The surface this nanobody covers on GlnQ, a glutamine transport ATP-binding protein from Gammaproteobacteria, is a patch of helix and neighbouring loops. It is largely hydrophobic, with polar and acidic side chains set among the nonpolar ones.

The target sequence, which may be one domain of the protein, is: MVFQQFHLIPFLTALENVMLAQHYHSVVDEVAARKVLDQVGLGHRFDHLPSQLSGGEQQRVCIARALVNEPR

The starting nanobody, numbered sequentially along its chain, is: QVQLQESGGGLVQPGGSLTLSCAASGYTGRILVMGWFRQAPGKENEGVAAIFLLSGRKTYADSVKGRFTISRDNAKDTVYLRMNSLKPEDTAIYYCASKDLDHADNGEYQYWGQGTQVTVSS

Here is the predicted structure of the unmutated complex.
Amino acid sequence: MVFQQFHLIPFLTALENVMLAQHYHSVVDEVAARKVLDQVGLGHRFDHLPSQLSGGEQQRVCIARALVNEPR
Amino acid sequence: QVQLQESGGGLVQPGGSLTLSCAASGYTGRILVMGWFRQAPGKENEGVAAIFLLSGRKTYADSVKGRFTISRDNAKDTVYLRMNSLKPEDTAIYYCASKDLDHADNGEYQYWGQGTQVTVSS
């Protein structure tokens, strides 16, 4: 794997970290990426870097990253 | 595995404009960031501008905000640096650089062009 599931890329925002997971598995869809971040309570954190997030917020970005490629 | 080639440098008078181009080739589908750096004589290398290819987000050094614009041609793996209102202190060798997915947990740019000289003098 070119990146680890539990580590956020430090120079990418929360939104970009989710979009990276889309890029790895399918096609980038920013609307879907925003939606899963909002679902995990990070609708006000799209443009934050990992260094600007609490540990709990970072964990929720990782959850959003795992969810974004799930079909529904 | 990525090769970067700059072009567009040259001599220009103060207040003038230039547009630099950086063409990427090789395994370019995994590039995450493309950026411009410059090194003036006797000075450290400094970041000028960057574009994040997933989102289109752009960053600029404070010294160039409002004067320089980074952009990308999505149909080609090419980024541009449009430099307006050039000053003598913008004189430098300008380098294109990239970060890719395979080195994303490294904070440094992995691939570098050979540089293009920009000289601003009357």

All structures here are predicted, and every outcome rests on scoring their interfaces rather than on measurement.

At the start, the binder's CDR1 rests L32 against target F11 and L20, and V33 against F11. In CDR2, F52 meets target F11 and L12, L54 meets L20 and H23, and S55 and R57 both engage E16. From CDR3, K99, L101 and A104 touch target F11, L20 and I9, respectively. Each mutant is made from, and compared with, the best design so far, called the incumbent. All substitutions are in the binder.

What does G29F do in CDR1?

It brings a predicted loss. G29 only grazes target H23, and with phenylalanine there the binder cannot be placed with confidence. The loop may need glycine's small size or flexibility, but so faint a contact does not settle the cause.

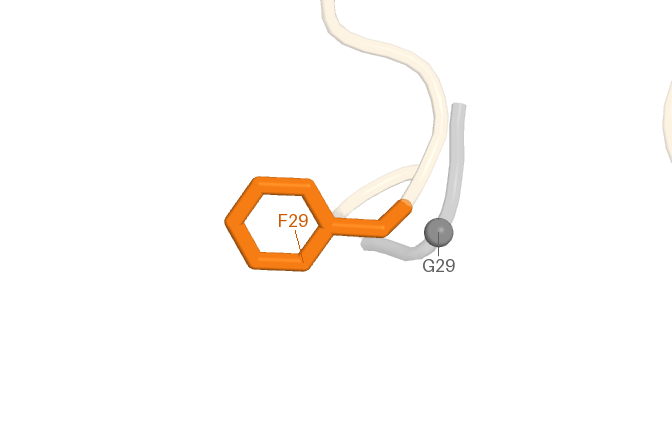
G29F, with no target residue near enough to draw; close-ups show the old side chain in gray, the new one in orange and any target residues in blue. Only one of the repeated predictions is pictured each time, with dashes for its possible hydrogen bonds; a bond that most other predictions lack is treated as absent in the text.

How does R57Y in CDR2 fare?

This mutant is far inferior by the score. R57 hydrogen-bonds to the backbone of target F11, lies against T13 and forms a salt bridge with E16. The mutant has no dependable pose, probably because tyrosine cannot supply arginine's combination of positive charge and several hydrogen-bond donors.

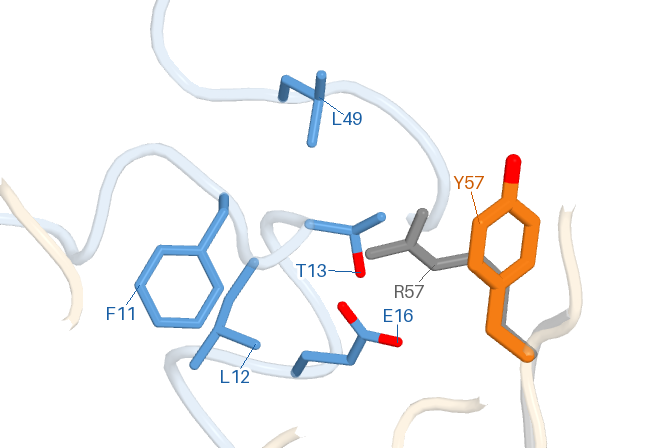
R57Y laid onto the incumbent's pose, beside target F11, L12, T13, E16 and L49.

What if K58E in CDR2 comes with K99L, H103R and A104I in CDR3?

The predicted effect is negative. Binder K99 and A104 normally touch target F11 and I9, whereas K58 and H103 have no lasting contact. Branched side chains might fit that target loop poorly, but the mutant's placement is uncertain and the charge changes could also matter.

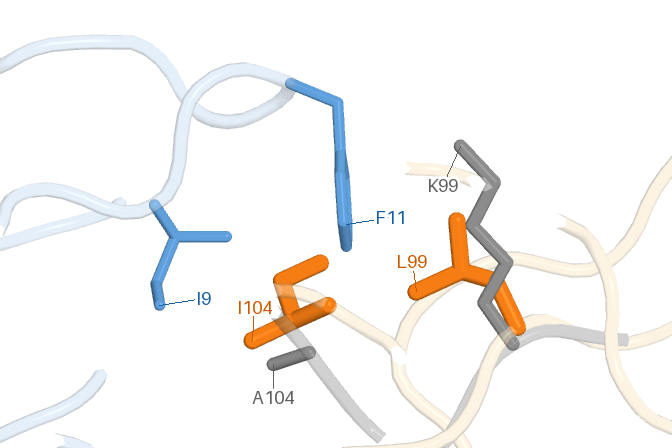
A104I and K99L overlaid on the incumbent's pose, with target I9 and F11.

What comes of L32N, S55G, K99A and N106S, spread across all three CDRs?

The result is a large predicted loss, so the starting design remains the incumbent. The substitutions make a leucine facing target F11 and L20 polar, remove the hydroxyl that bonds to E16, and shorten the lysine lying on F11. Binder N106 only brushes F11. No reliable pose emerges, plausibly because several supports go at once.

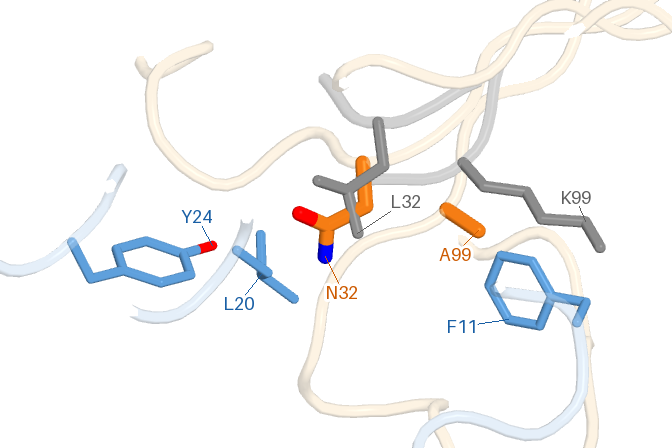
L32N and K99A near target F11, L20 and Y24.

How does S55N do on its own?

It is inferior by the score. In CDR2, S55 sits against target E16 and hydrogen-bonds to it. Asparagine can also donate a hydrogen bond, yet the mutant lacks a settled pose, suggesting that the shape of the polar group matters here.

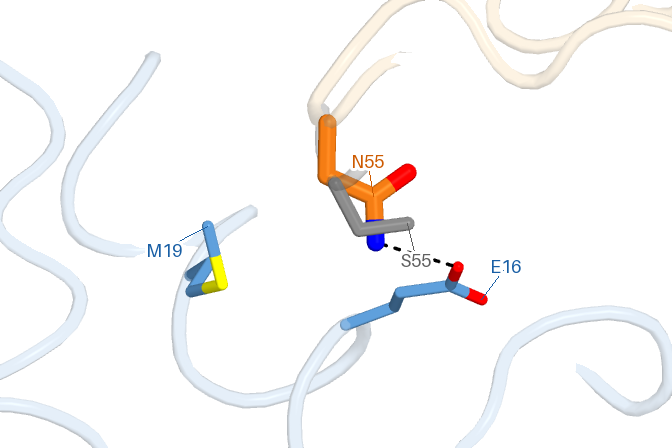
S55N beside target E16 and M19.

What happens with L54F and S55T in CDR2, plus L101T and D102Y in CDR3?

They give a large predicted gain, and this mutant becomes the incumbent. F54 keeps leucine's contacts with target L20 and H23 and adds M19 and V28. T55 preserves the hydrogen bond to E16 while reaching target L15 and M19. T101 still touches target L20, but now also lies against H23, hydrogen-bonds to it and makes a backbone hydrogen bond to Y24. Y102 settles against Y24, where aspartate had no steady partner.

Elsewhere, binder L32 gains target L12, while V33 loses F11 and A104 loses I9. Broader coverage of the helix with added polar bonds is a likely explanation, though no single substitution can take the credit.

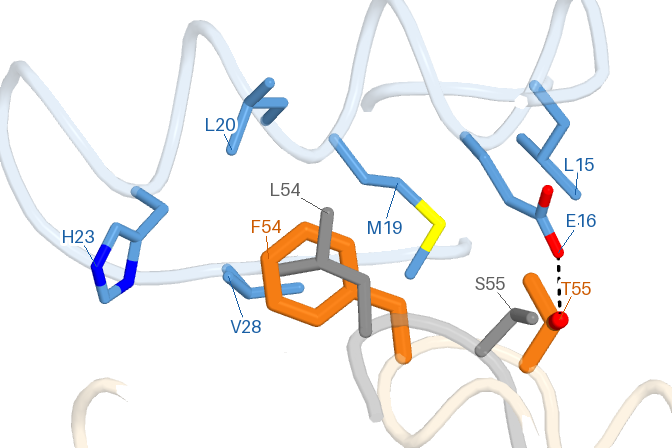
L54F and S55T among target L15, E16, M19, L20, H23 and V28.

How about G29L in CDR1 with T101Q, Y102M and D105Y in CDR3?

The predicted effect is strongly negative. The mutant replaces both T101, bonded to target H23 and Y24, and the aromatic ring resting on Y24. Binder G29 and D105 only skim target H23 and I9. Disturbing the new CDR3 contacts is a plausible cause, but there is no trustworthy pose to confirm it.

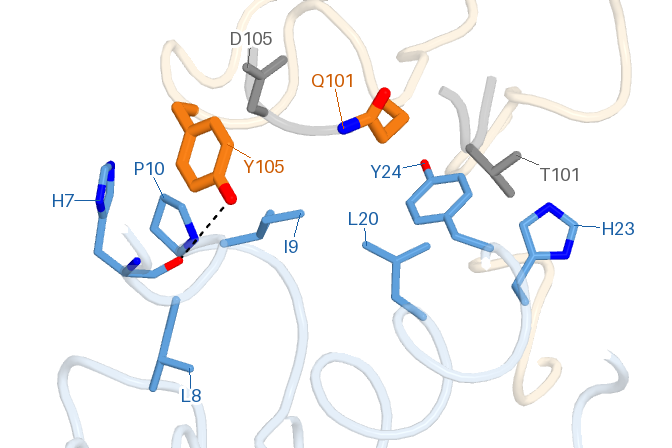
D105Y and T101Q with target H7, L8, I9, P10, L20, H23 and Y24.

What is the effect of L53S in CDR2?

The mutant is superior by the score, and S53 is carried forward. Neither leucine nor serine makes steady contact with the target. Binder A104 regains target I9 and T55 loses M19, shifts that do not clearly explain the gain. An indirect effect on loop shape is possible.

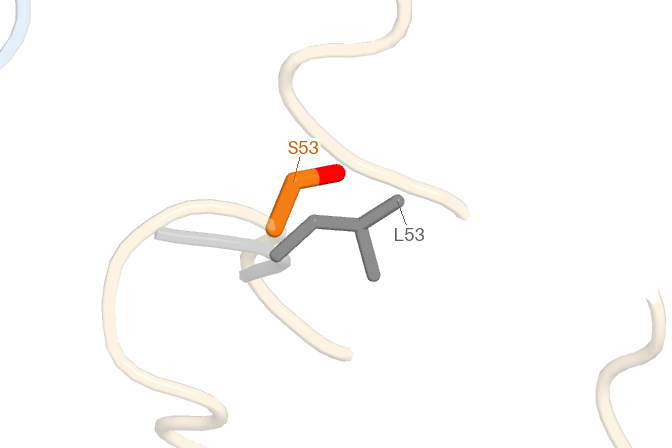
L53S, with no target residue close enough to be drawn.

Where do G29V and L32F in CDR1, with T101I and A104V in CDR3, lead?

They lead to a large predicted loss. In the incumbent, L32 touches target F11 and L12, A104 touches I9, and G29 is at the edge of H23. Isoleucine lacks the hydroxyl that T101 can offer H23, and phenylalanine may crowd the space of L32. Both ideas are inferences, since the mutant's pose is unresolved.

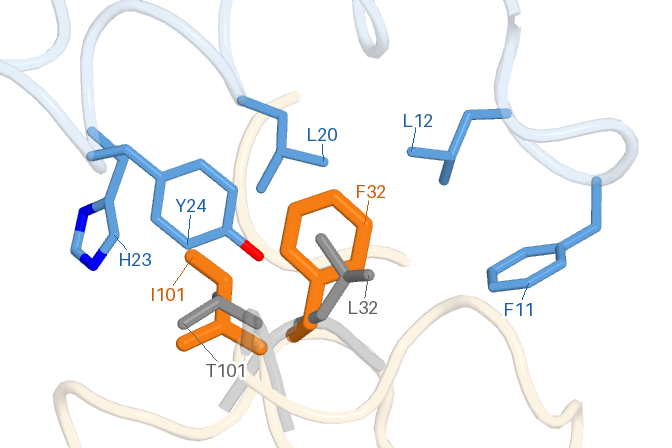
T101I and L32F near target F11, L12, L20, H23 and Y24.

What does pairing T55Y in CDR2 with A104V in CDR3 do?

The predicted effect is positive, and both substitutions enter the incumbent. Y55 trades threonine's hydrogen bond to target E16 for one to T13, and lies against L15, E16 and F46. V104 touches I9, as alanine did. Binder F54 gains E16, while L32 and F52 lose F11. Tyrosine's longer reach may be what helps, although its contribution is not separated from valine's.

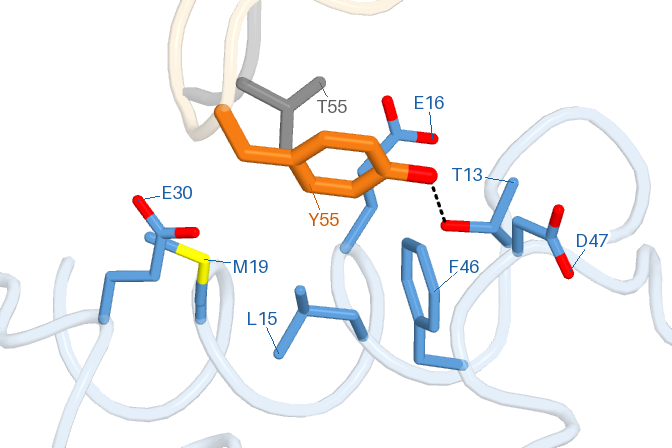
T55Y surrounded by target T13, L15, E16, M19, E30, F46 and D47.

How do R57K in CDR2 and K99F in CDR3 compare with the incumbent?

By the score, the pair is far inferior. Lysine keeps the charge of R57, but may be unable to span target E16 and the F11 backbone as arginine's forked tip can. K99F meanwhile puts a rigid ring in place of a flexible chain lying on F11. The binder's position becomes uncertain, and either substitution could be responsible.

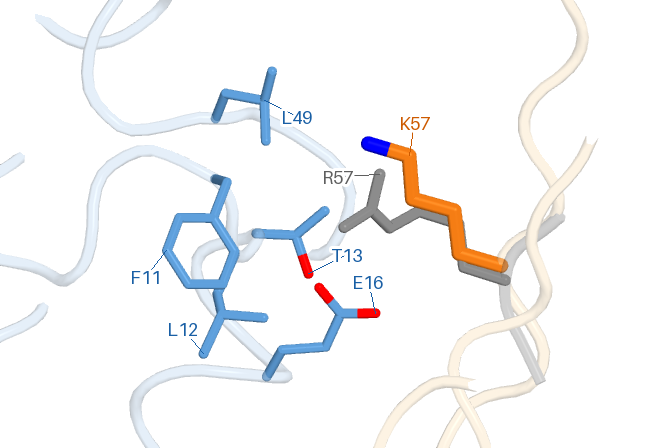
R57K set onto the incumbent's pose, with target F11, L12, T13, E16 and L49.

What about K99E and T101L, both in CDR3?

A large predicted loss follows. One reverses the charge beside target F11, and the other removes the hydroxyl next to H23; no convincing pose remains. Leucine occupies position 101 in the starting design, so it can fit in some settings, and its share of this loss is unknown.

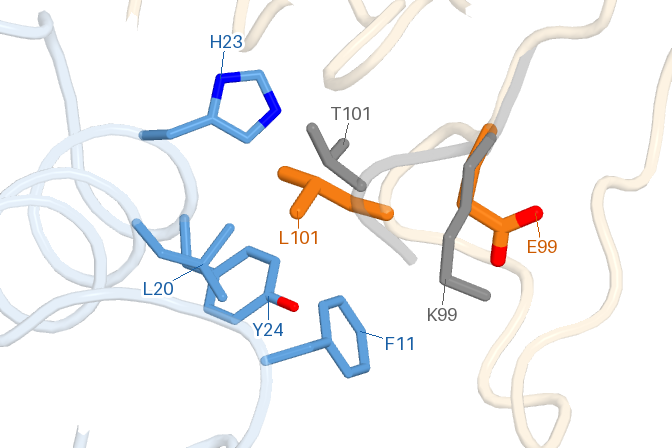
T101L and K99E laid onto the incumbent's pose, near target F11, L20, H23 and Y24.

What happens when F54L restores the original residue in CDR2?

The predicted effect is about neutral, and the incumbent keeps F54. Leucine holds on to target E16, M19 and L20 but gives up H23 and V28, while binder Y55 picks up M19. The ring's extra contacts therefore appear dispensable in this setting.

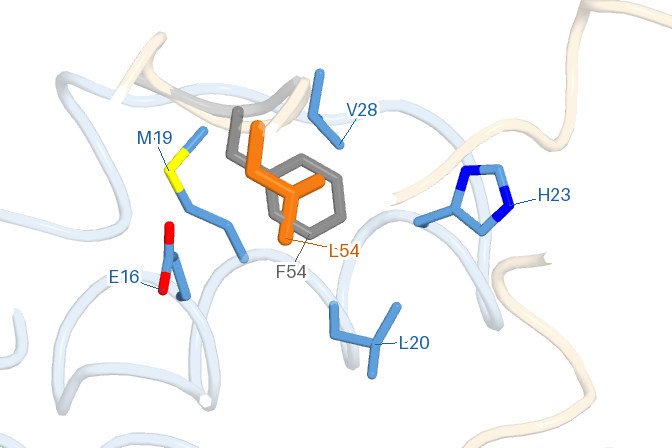
F54L beside target E16, M19, L20, H23 and V28.

And how does Y55F fare, next door in CDR2?

It is far inferior by the score. Y55 lies against target L15, E16 and F46 and hydrogen-bonds to T13. Phenylalanine differs only in lacking the hydroxyl, yet the binder can no longer be placed reliably. This suggests that the bond to T13 is important and that the ring alone is insufficient.

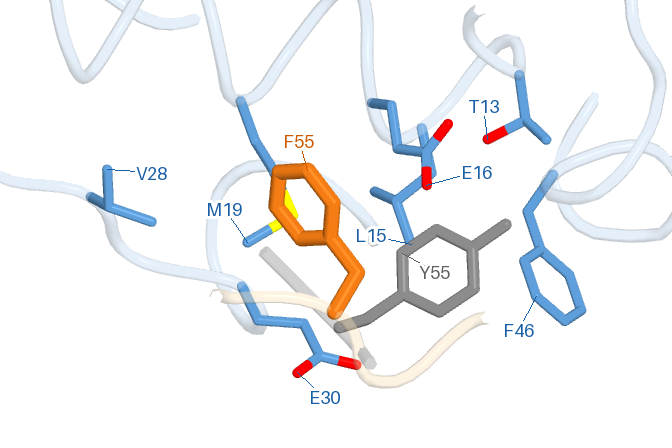
Y55F overlaid on the incumbent's pose, with target residues including T13, L15, E16 and F46.

What results from L32Y, F52R, F54M and Y102R, across the three CDRs?

Their predicted effect is strongly negative. Binder L32 and F52 share target L12, with F52 also touching E16; F54 covers the helix around M19 and L20, and Y102 meets Y24. Replacing three aromatic rings, two with charged groups, while enlarging L32 probably spoils this packing, though no firm pose shows how.

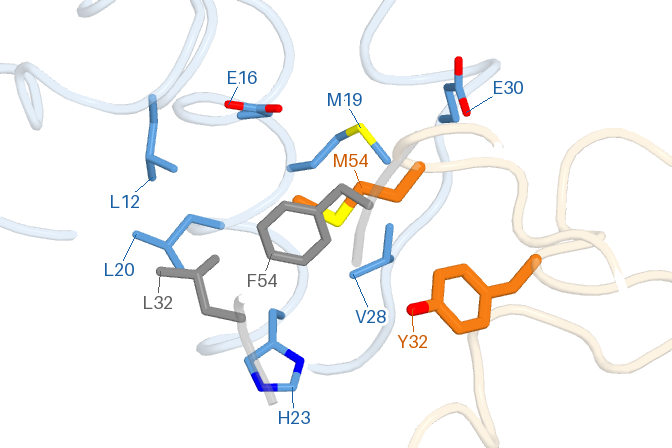
F54M and L32Y among target L12, E16, M19, L20, H23, V28 and E30.

How does a mutant carrying G29K, L32Q, Y55F and N106R do?

It shows a large predicted loss. Long, charged side chains replace CDR1's G29 and CDR3's N106, which scarcely reach target H23 and F11, and a polar one replaces the leucine on target L12. The pose is again uncertain. Y55F causes a large loss by itself, so little can be concluded about the other three.

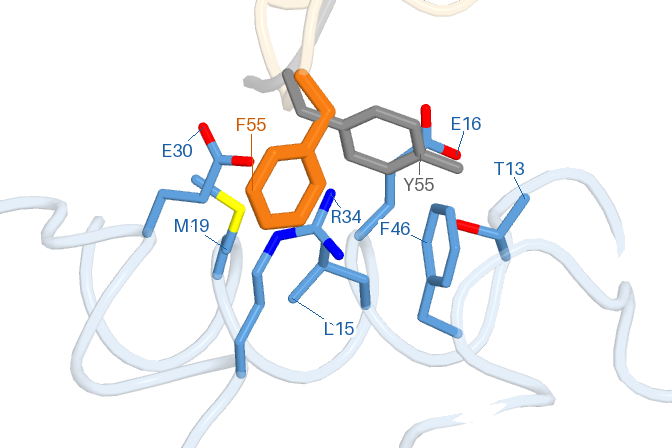
Y55F from this mutant, placed on the incumbent's pose near target T13, L15, E16, M19, E30, R34 and F46.

What does T101P do in CDR3?

The mutant is inferior by the score, so T101 stays. Proline still touches target H23 and keeps the backbone hydrogen bond to Y24, but loses the hydrogen bond to H23 and the contact with L20. Threonine's side chain thus seems to contribute beyond what the backbone provides.

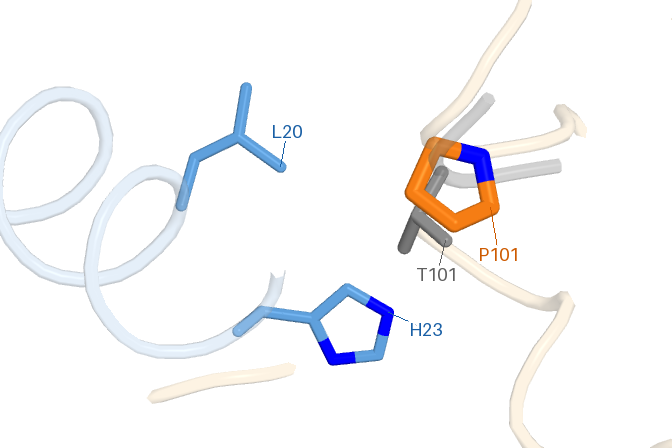
T101P beside target L20 and H23.

The best design overall carries L53S, L54F, S55Y, L101T, D102Y and A104V. It is far superior to the start by the score, and its interface is predicted with confidence.

Its sequence is: QVQLQESGGGLVQPGGSLTLSCAASGYTGRILVMGWFRQAPGKENEGVAAIFSFYGRKTYADSVKGRFTISRDNAKDTVYLRMNSLKPEDTAIYYCASKDTYHVDNGEYQYWGQGTQVTVSS

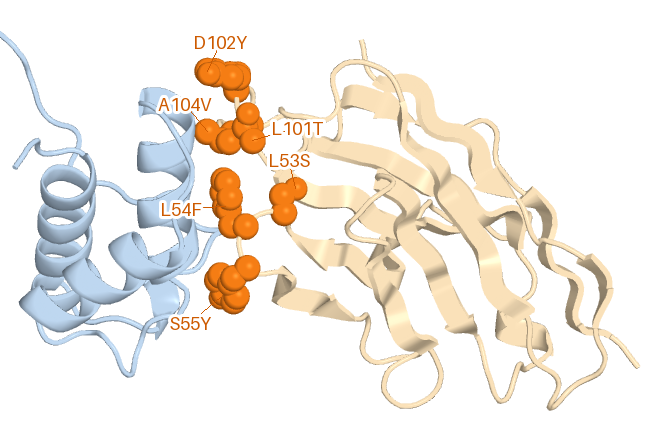
The whole final complex, with the target in pale blue, the binder in pale orange and the side chains that differ from the start as orange spheres.

For this target, the predictions favor hydrophobic coverage held in place by a few well-positioned polar groups. Single substitutions give the clearest support to three binder positions. Arginine at 57 links target E16 and the F11 backbone. Tyrosine at 55 covers L15, E16 and F46 while bonding to T13, and every incumbent has a hydroxyl at this position. Threonine at 101 touches L20 and bonds to H23, with a backbone bond to Y24.

Around these, binder position 54 accepts phenylalanine or leucine against target M19 and L20, and serine is favored over leucine at 53 despite making no steady contact. L32 and F52 on target L12, K99 on F11, Y102 on Y24 and V104 on I9 complete the modelled interface, although none is tested alone.

The predictions argue against phenylalanine at binder position 29, asparagine or phenylalanine at 55, tyrosine at 57 and proline at 101. Every mutant that replaces L32 or K99 also loses, always alongside other substitutions, so keeping both is the cautious choice.